How do you get an antibody to grip a surface that is part oily and part charged? The site in question, on the DNA-binding transcriptional regulator ModE from Eubacteriales, mixes aromatic rings and glycines with acidic and basic side chains, spread over helices, loops and strand. A binder has to cover the nonpolar patches without leaving polar groups stranded.

The target sequence: MASIPYPRKYKLKIQVFNEQPDFGPGVATILSLVKETHSLRQACASIHMSYSKGWKIIGRAEQDLGFSLLEGTIGGSQGGGSHLTPEAEEMLERYNAFMAEAQSSVDALFHKYFS

The starting antibody Fv: VH: DVQLQESGPSLVKPSQTLSLTCSVTGDIYKVKYPSWIRKFPGNRLEYMGYVTVKGKTTYNPSLKSRISITRDTSKNQYYLDLNSVTTEDTATYYCANRLFGYWGQGTLVTVSA VL: DIVLTQSPATLSVTPGNSVSLSCRASQSIDMRLHWYQQKSHESPRLLIKYADLLLSGIPSRFSGSGSGTDFTLSINSVETEDFGMYFCQQDMSAPRTFGGGTKLEIK

A model of the two together, with the target as the first chain:
Amino acid sequence: MASIPYPRKYKLKIQVFNEQPDFGPGVATILSLVKETHSLRQACASIHMSYSKGWKIIGRAEQDLGFSLLEGTIGGSQGGGSHLTPEAEEMLERYNAFMAEAQSSVDALFHKYFS
Amino acid sequence: DVQLQESGPSLVKPSQTLSLTCSVTGDIYKVKYPSWIRKFPGNRLEYMGYVTVKGKTTYNPSLKSRISITRDTSKNQYYLDLNSVTTEDTATYYCANRLFGYWGQGTLVTVSA
Amino acid sequence: DIVLTQSPATLSVTPGNSVSLSCRASQSIDMRLHWYQQKSHESPRLLIKYADLLLSGIPSRFSGSGSGTDFTLSINSVETEDFGMYFCQQDMSAPRTFGGGTKLEIK
Repeated sequence: MASIPYPRKYKLKIQVFNEQPDFGPGVATILSLVKETHSLRQACASIHMSYSKGWKIIGRAEQDLGFSLLEGTIGGSQGGGSHLTPEAEEMLERYNAFMAEAQSSVDALFHKYFS
Repeated sequence: DVQLQESGPSLVKPSQTLSLTCSVTGDIYKVKYPSWIRKFPGNRLEYMGYVTVKGKTTYNPSLKSRISITRDTSKNQYYLDLNSVTTEDTATYYCANRLFGYWGQGTLVTVSA
Repeated sequence: DIVLTQSPATLSVTPGNSVSLSCRASQSIDMRLHWYQQKSHESPRLLIKYADLLLSGIPSRFSGSGSGTDFTLSINSVETEDFGMYFCQQDMSAPRTFGGGTKLEIK
């Protein structure tokens, strides 16, 4: 037993939802990237995800949450883009705060049981 | 389950204000930020606008000078006022969530002298 | 405003056959095209979001395709419950707009 080391790392994935667990780290990453780039196409490309898959991920999360996550950008010289809705910005902020506090708590638990 | 229901007068005279209420019951969290949509005779649908929980409004520019959407979150009710109506405002009025996934039954409003 | 043109205005079909309904946008709306069904005396029912995402509870005989300006709703093996009006709707540019509708009726 002393010759077998405990795990040194863990990975935490939390999904939040009403009926289907469709809002988690993947959606949060996409929304963060769209907030920065104003482009779902660029957001998907930067994480090697197809544009069509990006829309399906957003659409499923929207269906579960009951509000829109992205709106089209009007009048862009390059054919438009995307930006977060006010609801999506609030949701992302809440999710990130929840994850940060959860991560801190789970770090303590991980060290308690695998030290 | 969630229910949306439109209520208000079925007949309004020209130049008056059309006032409707959308009442949300049941699982109210499925219907955040209701919108108003109307269907004219001849099956044309028109998006009218919505209001957020914090009171921010977004209106169809074609209605901007005449429309007001408000809410009472304590009653889970959302209100449509359309000023200075004409016979062209005769339509079936619906409330729905922003995603248009949940709709009320609709209420026909006739504008006639 | 972005104009959505649906064709044909009326489509007559015998149950069991397949149909395609067209929606054309006056300018690119990317993938931001949604499809609704409205039967007589009922409220509209959302079928498809973002051109091709079939919603939960919608029969798999419905499908959507297209991007940019040209979009198609397909119904494989039409059933008697499918007759009614079909509308497309865009949310790329404010105001959100609907197409004029296609009436699907029994032949």

All the structures and binding outcomes here come from computation, and none has been measured. Numbering is sequential along each chain. Antibody residues are always marked heavy or light, and the rest belong to the target. Each mutant is built on, and compared with, the best design so far, called the reference.

Problem: What does heavy K30H + light D30Y do to the two CDR1 loops?

Solution: The mutant ranks far lower and cannot be placed reliably on the target. In the reference, heavy Lys30 forms a salt bridge with Glu19, while light Asp30 forms one with Arg41 and hydrogen-bonds to Tyr51. Histidine is mostly neutral and tyrosine is uncharged, so lost charge pairing is a plausible cause.

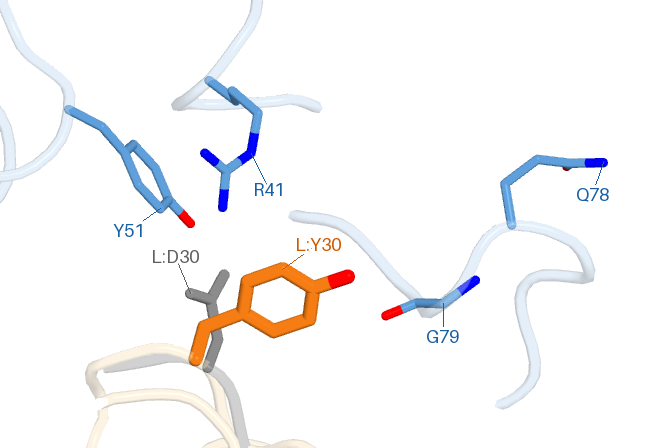
Light D30Y near Arg41 and Tyr51, laid onto the reference pose, with the old side chain gray, the new one orange and the target blue. These views use one predicted model apiece and draw its polar contacts as dashes; the description keeps to bonds found in a majority of the models.

Problem: How does light Y50Q + S93A fare?

Solution: It is expected to be a much weaker binder, with no dependable pose. Light Tyr50, in CDR-L2, lies along a helix against Trp55, Gly59 and Glu62, and hydrogen-bonds to that glutamate. Glutamine offers hydrogen bonds but no broad ring. That looks costlier than trimming light Ser93 beside Ile74, though the swaps are not separated.

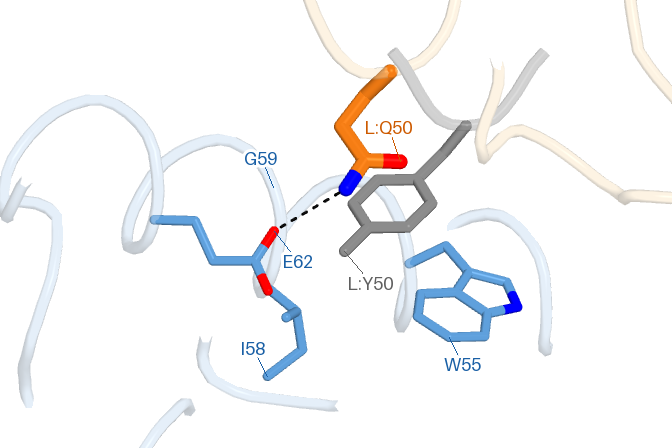
Light Y50Q with Trp55, Ile58, Gly59 and Glu62.

Problem: What about light D30L + L53K + R96L, a swap in each light CDR?

Solution: The ranking drops steeply, and the binding mode becomes uncertain. Leucine cannot reproduce the polar bonds of light Asp30 to Arg41 and Tyr51. Light Leu53 rests on Lys56, Gly59 and Arg60, where a lysine would probably meet repulsion. Light Arg96 only grazes Ser68 in the reference.

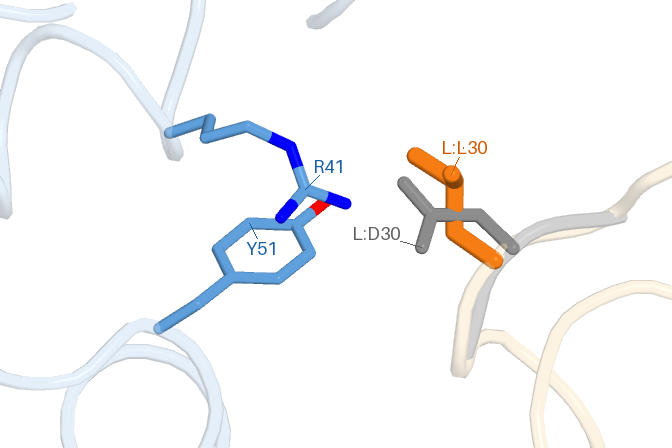
Light D30L beside Arg41 and Tyr51, overlaid on the reference pose.

Problem: How does CDR-L2 respond to light D52P + L53Y?

Solution: This mutant ranks lower. Light Tyr53 covers Lys56, Gly59 and Arg60 as the leucine did, and light Met31 gains Tyr51. Light Pro52 keeps a faint contact with Ser52 but loses the one with Lys56. These shifts hardly explain the decline, though proline may strain the loop.

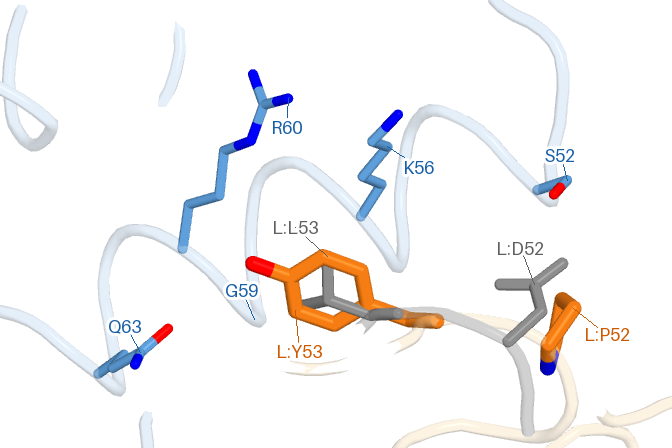
Light L53Y and D52P with Ser52, Lys56, Gly59, Arg60 and Gln63.

Problem: What follows from heavy Y33G + light L55K + light S56Y?

Solution: The result is expected to be a weaker binder. In CDR-H1, glycine gives up the contacts of heavy Tyr33 with Phe67 and Glu87, while light Lys55 only skims Gln63, where leucine sat snugly. The salt bridges from heavy Arg98 to Glu71 and light Lys49 to Glu62 also go. Light Tyr56 reaches Gln20 and hydrogen-bonds to Asp22, apparently too little to compensate.

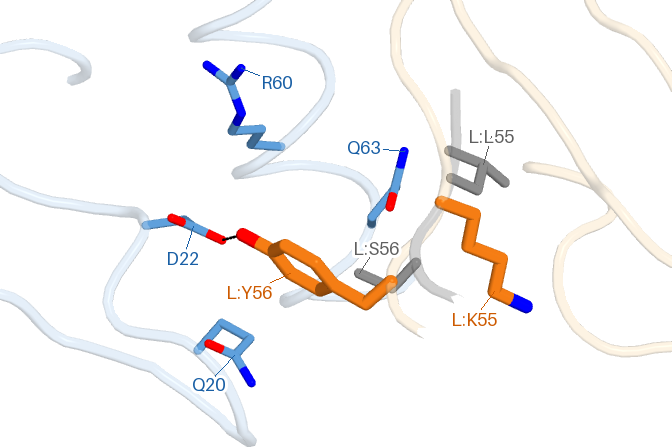
Light S56Y and L55K with Gln20, Asp22, Arg60 and Gln63.

Problem: Where does light R32F + S93T land?

Solution: It ranks far lower, without a trustworthy pose. Light Arg32, in CDR-L1, stretches across Trp55 and the strand from Leu70 to Gly72, donating a hydrogen bond to the Leu70 backbone. Phenylalanine has neither that donor nor a charge to complement Glu71. It is a likelier culprit than the modest swap at light 93.

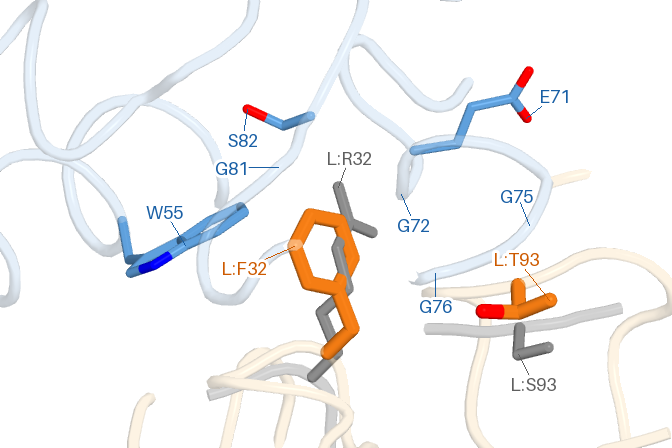
Light R32F and S93T with target residues including Trp55, Glu71 and Gly72.

Problem: What happens with heavy Y33N + light D30N + light S56P?

Solution: Predicted binding is much weaker, and no convincing placement emerges. Light Asn30 keeps the shape of aspartate but cannot form its salt bridge with Arg41. Heavy Asn33 lacks the ring that met Phe67, and proline constrains the backbone at light 56, near Gln63. Any of these could contribute.

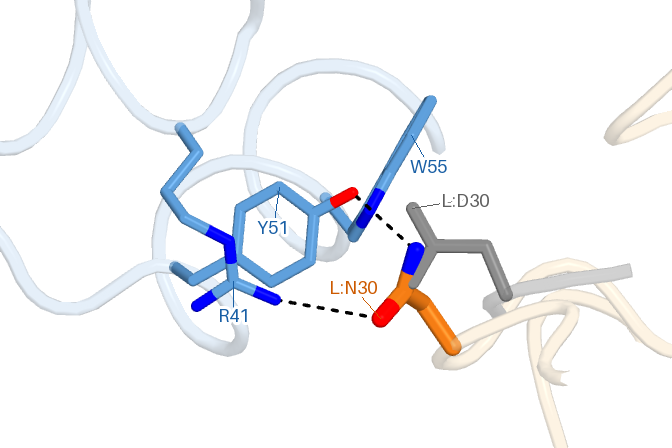
Light D30N with Arg41, Tyr51 and Trp55.

Problem: What does heavy R98Q + light M92Q do to the CDR3 loops?

Solution: The mutant ranks higher and becomes the reference. Heavy Arg98 formed salt bridges with Glu71 and Glu87. Heavy Gln98 instead nestles against Phe67 and Ser68, hydrogen-bonding to the backbone and side chain of Ser68 and to Glu87. Heavy Lys32 gains Phe67, and heavy Tyr50 bonds to Glu87.

Light Gln92 trades the methionine's contact with Gly80 for glancing ones nearby, and the salt bridge from light Lys49 to Glu62 lapses. Close-fitting hydrogen bonds may be worth more here than ion pairs, although neither swap is tested alone.

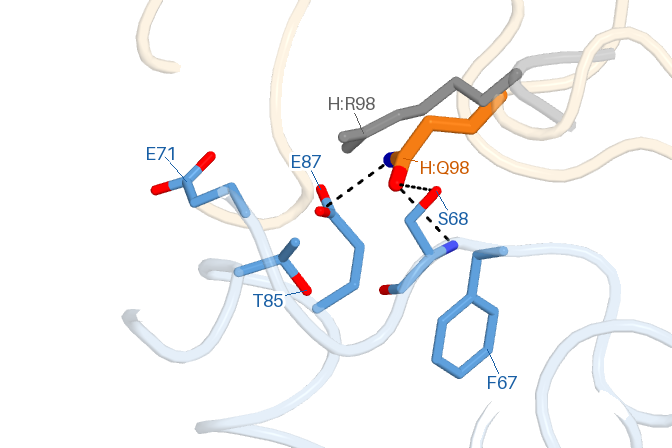
Heavy R98Q with Phe67, Ser68, Glu71, Thr85 and Glu87.

Problem: What is the effect of heavy Y50S + light Y50G, one swap in each CDR2?

Solution: The pair ranks far lower. Heavy Ser50 lets go of Glu87, and heavy-chain contacts with Phe67 and Pro86 disappear. Light Gly50 makes a backbone hydrogen bond to Trp55 but has no ring to cover the helix. Light Lys49 regains Glu62 and light Met31 meets Tyr51, yet the lost aromatic surface seems to dominate.

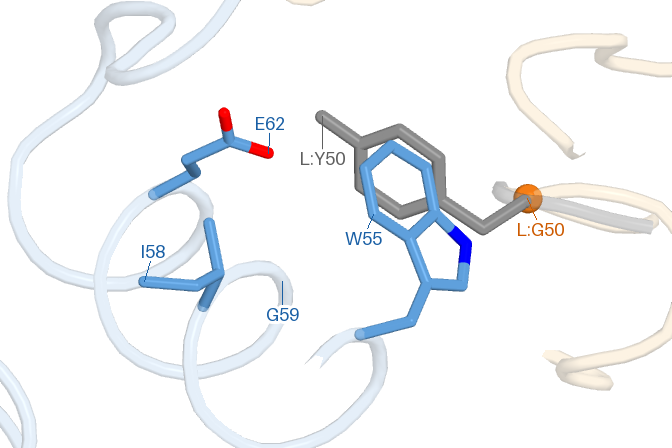
Light Y50G with Trp55, Ile58, Gly59 and Glu62.

Problem: How about light L53P + S93R?

Solution: A weaker binder is expected. Light Pro53 still touches Lys56 but no longer covers Gly59. Light Arg93 replaces a marginal contact with Ile74 by a hydrogen bond to the Gly76 backbone. That bond may not repay poorer coverage of the helix or a stiffer CDR-L2.

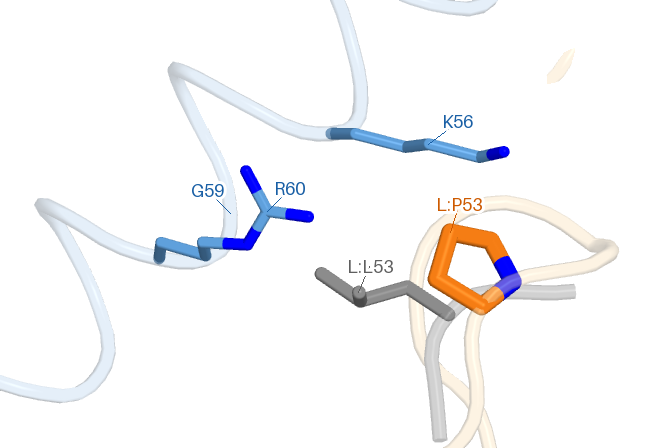
Light L53P with Lys56, Gly59 and Arg60.

Problem: What comes of heavy Y33F + light Y50K?

Solution: It ranks far below the reference, and its pose is unresolved. Heavy Phe33 retains a ring for Phe67 and loses only a hydroxyl, so suspicion falls on light Lys50. Lysine could in principle pair with Glu62, but a thin, flexible chain is probably a poor cover for Trp55 and Gly59.

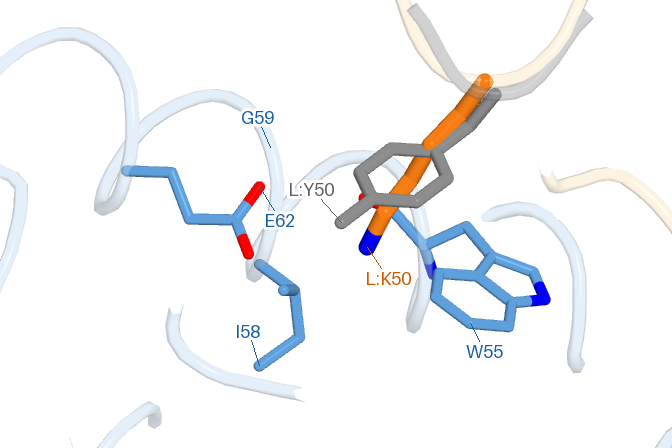
Light Y50K superimposed on the reference pose, with Trp55, Ile58, Gly59 and Glu62.

Problem: What does heavy L99V do on its own in CDR-H3?

Solution: It is expected to be a stronger binder and takes over as the reference. Heavy Val99 keeps the leucine's contacts with Glu62, Gly66, Phe67 and Ser68, and adds Gln63. Light Lys49, a framework residue, recovers its salt bridge with Glu62 and hydrogen-bonds to Gln63.

The shorter side chain may let the antibody settle closer where the helix runs into a loop. The gain comes even though heavy Lys32 leaves Phe67 and light Asp30 loses its salt bridge with Arg41.

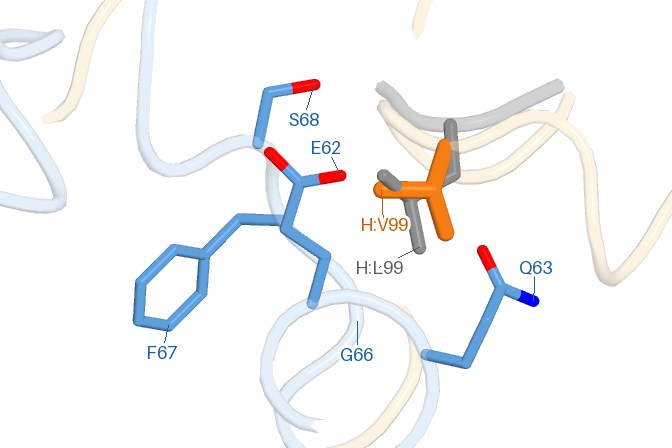
Heavy L99V with Glu62, Gln63, Gly66, Phe67 and Ser68.

Problem: What does heavy Y33S change by itself?

Solution: The ranking is about level, so the reference stays. Heavy Ser33 has no lasting contact with Phe67 or Glu87, and heavy Tyr50 and heavy Thr52 release Glu87 and Pro86. Light Asp52 gains a hydrogen bond to Ser52. The ring at heavy 33 appears dispensable in this background, which cautions against blaming that position for earlier declines.

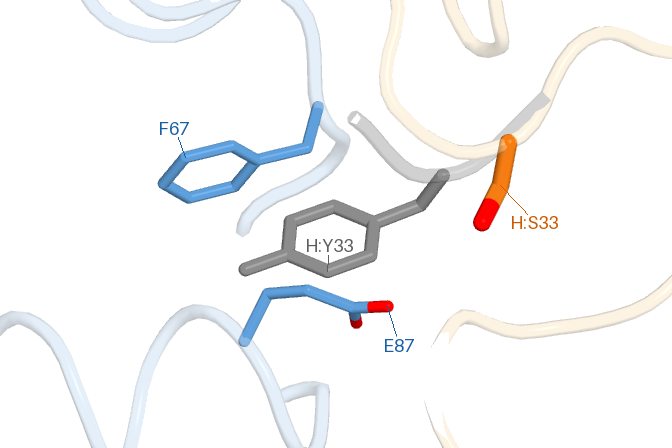
Heavy Y33S with Phe67 and Glu87.

Problem: How does CDR-H3 take heavy G101S?

Solution: It ranks much the same and is not kept. Serine, like glycine, only brushes Gln63. Heavy Val99 slips from Glu62 and Gln63, and light Lys49 loses its hydrogen bond to Gln63, suggesting some slack in this corner.

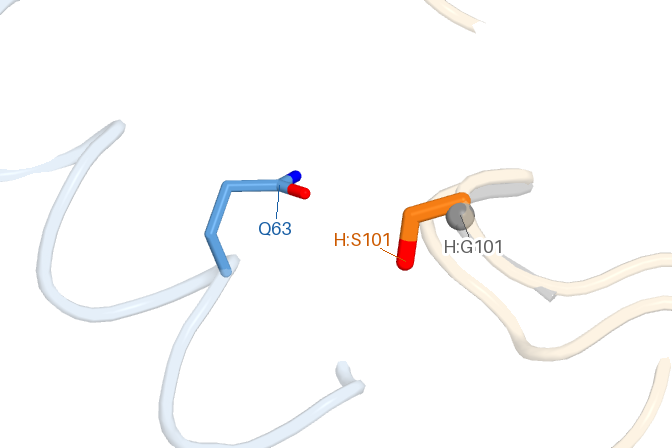
Heavy G101S beside Gln63.

Problem: And light L55M, in CDR-L2?

Solution: Predicted binding is essentially unchanged, and leucine stays. Methionine leans on Gln63 just as leucine does, while light Arg32 gains contact with Leu70 and light Lys49 drops its bond to Gln63. Either nonpolar side chain seems adequate.

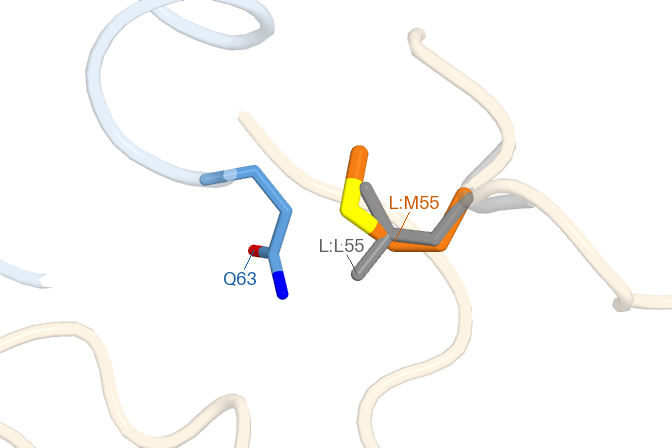
Light L55M beside Gln63.

Problem: What results from heavy Y33M + heavy V53L + light D52E?

Solution: This mutant ranks higher and is the new reference. Heavy Met33 keeps the tyrosine's contacts with Phe67 and Glu87. In CDR-H2, heavy Leu53 gives up the valine's hold on Pro86 and Glu87, and heavy Tyr50 and heavy Thr52 also withdraw from that patch.

Light Glu52 hydrogen-bonds to Ser52, which the shorter aspartate only grazed, while light Met31 gains Tyr51 and light Lys49 presses against Glu62. Better seating of the light chain may outweigh the heavy chain's losses, but no single swap can take the credit.

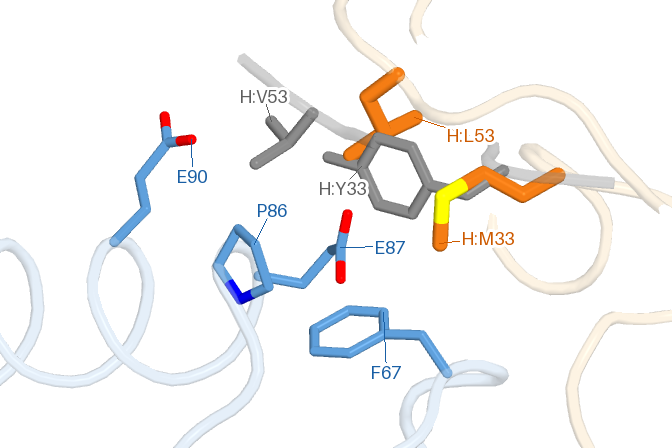
Heavy Y33M and V53L with Phe67, Pro86, Glu87 and Glu90.

That mutant is the best overall, ranking far higher than the start, with a confidently predicted interface. It carries heavy Y33M + V53L + R98Q + L99V and light D52E + M92Q.

Its sequence: VH: DVQLQESGPSLVKPSQTLSLTCSVTGDIYKVKMPSWIRKFPGNRLEYMGYVTLKGKTTYNPSLKSRISITRDTSKNQYYLDLNSVTTEDTATYYCANQVFGYWGQGTLVTVSA VL: DIVLTQSPATLSVTPGNSVSLSCRASQSIDMRLHWYQQKSHESPRLLIKYAELLLSGIPSRFSGSGSGTDFTLSINSVETEDFGMYFCQQDQSAPRTFGGGTKLEIK

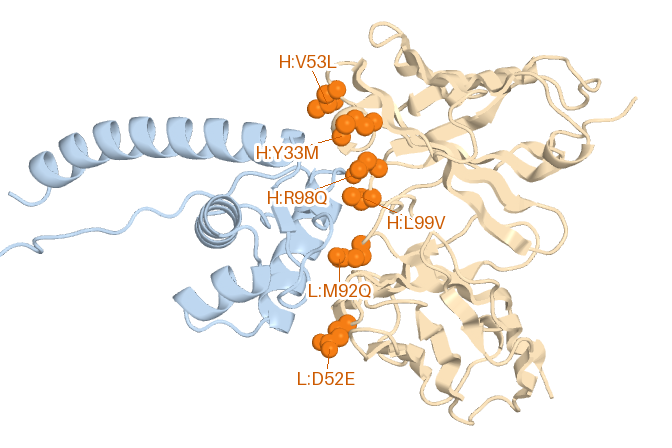
The final complex, with the target pale blue, the antibody pale orange and the side chains that differ from the start as orange spheres.

So what does ModE want from a binder? The predictions favor a light chain spread along the helix that bears Trp55. That means tyrosine at light 50 over Gly59 and bonded to Glu62, arginine at light 32 reaching the Leu70 backbone, leucine at light 53, and leucine or methionine at light 55. Around them, the best design has light Met31 against Tyr51 and Trp55, light Glu52 bonded to Ser52, and salt bridges from light Asp30 to Arg41, light Lys49 to Glu62 and heavy Lys30 to Glu19.

At the loop holding Phe67 and Ser68, the predictions favor compact valine at heavy 99, the only improvement traced to a single swap, alongside a hydrogen-bonding glutamine at heavy 98. Heavy 33 is more forgiving, and contacts from CDR-H2 to Pro86 and Glu87 look expendable.

They disfavor removing the ring at light 50, replacing light Asp30 or light Arg32, and putting proline in CDR-L2, though each of those warnings rests on mutants with more than one swap.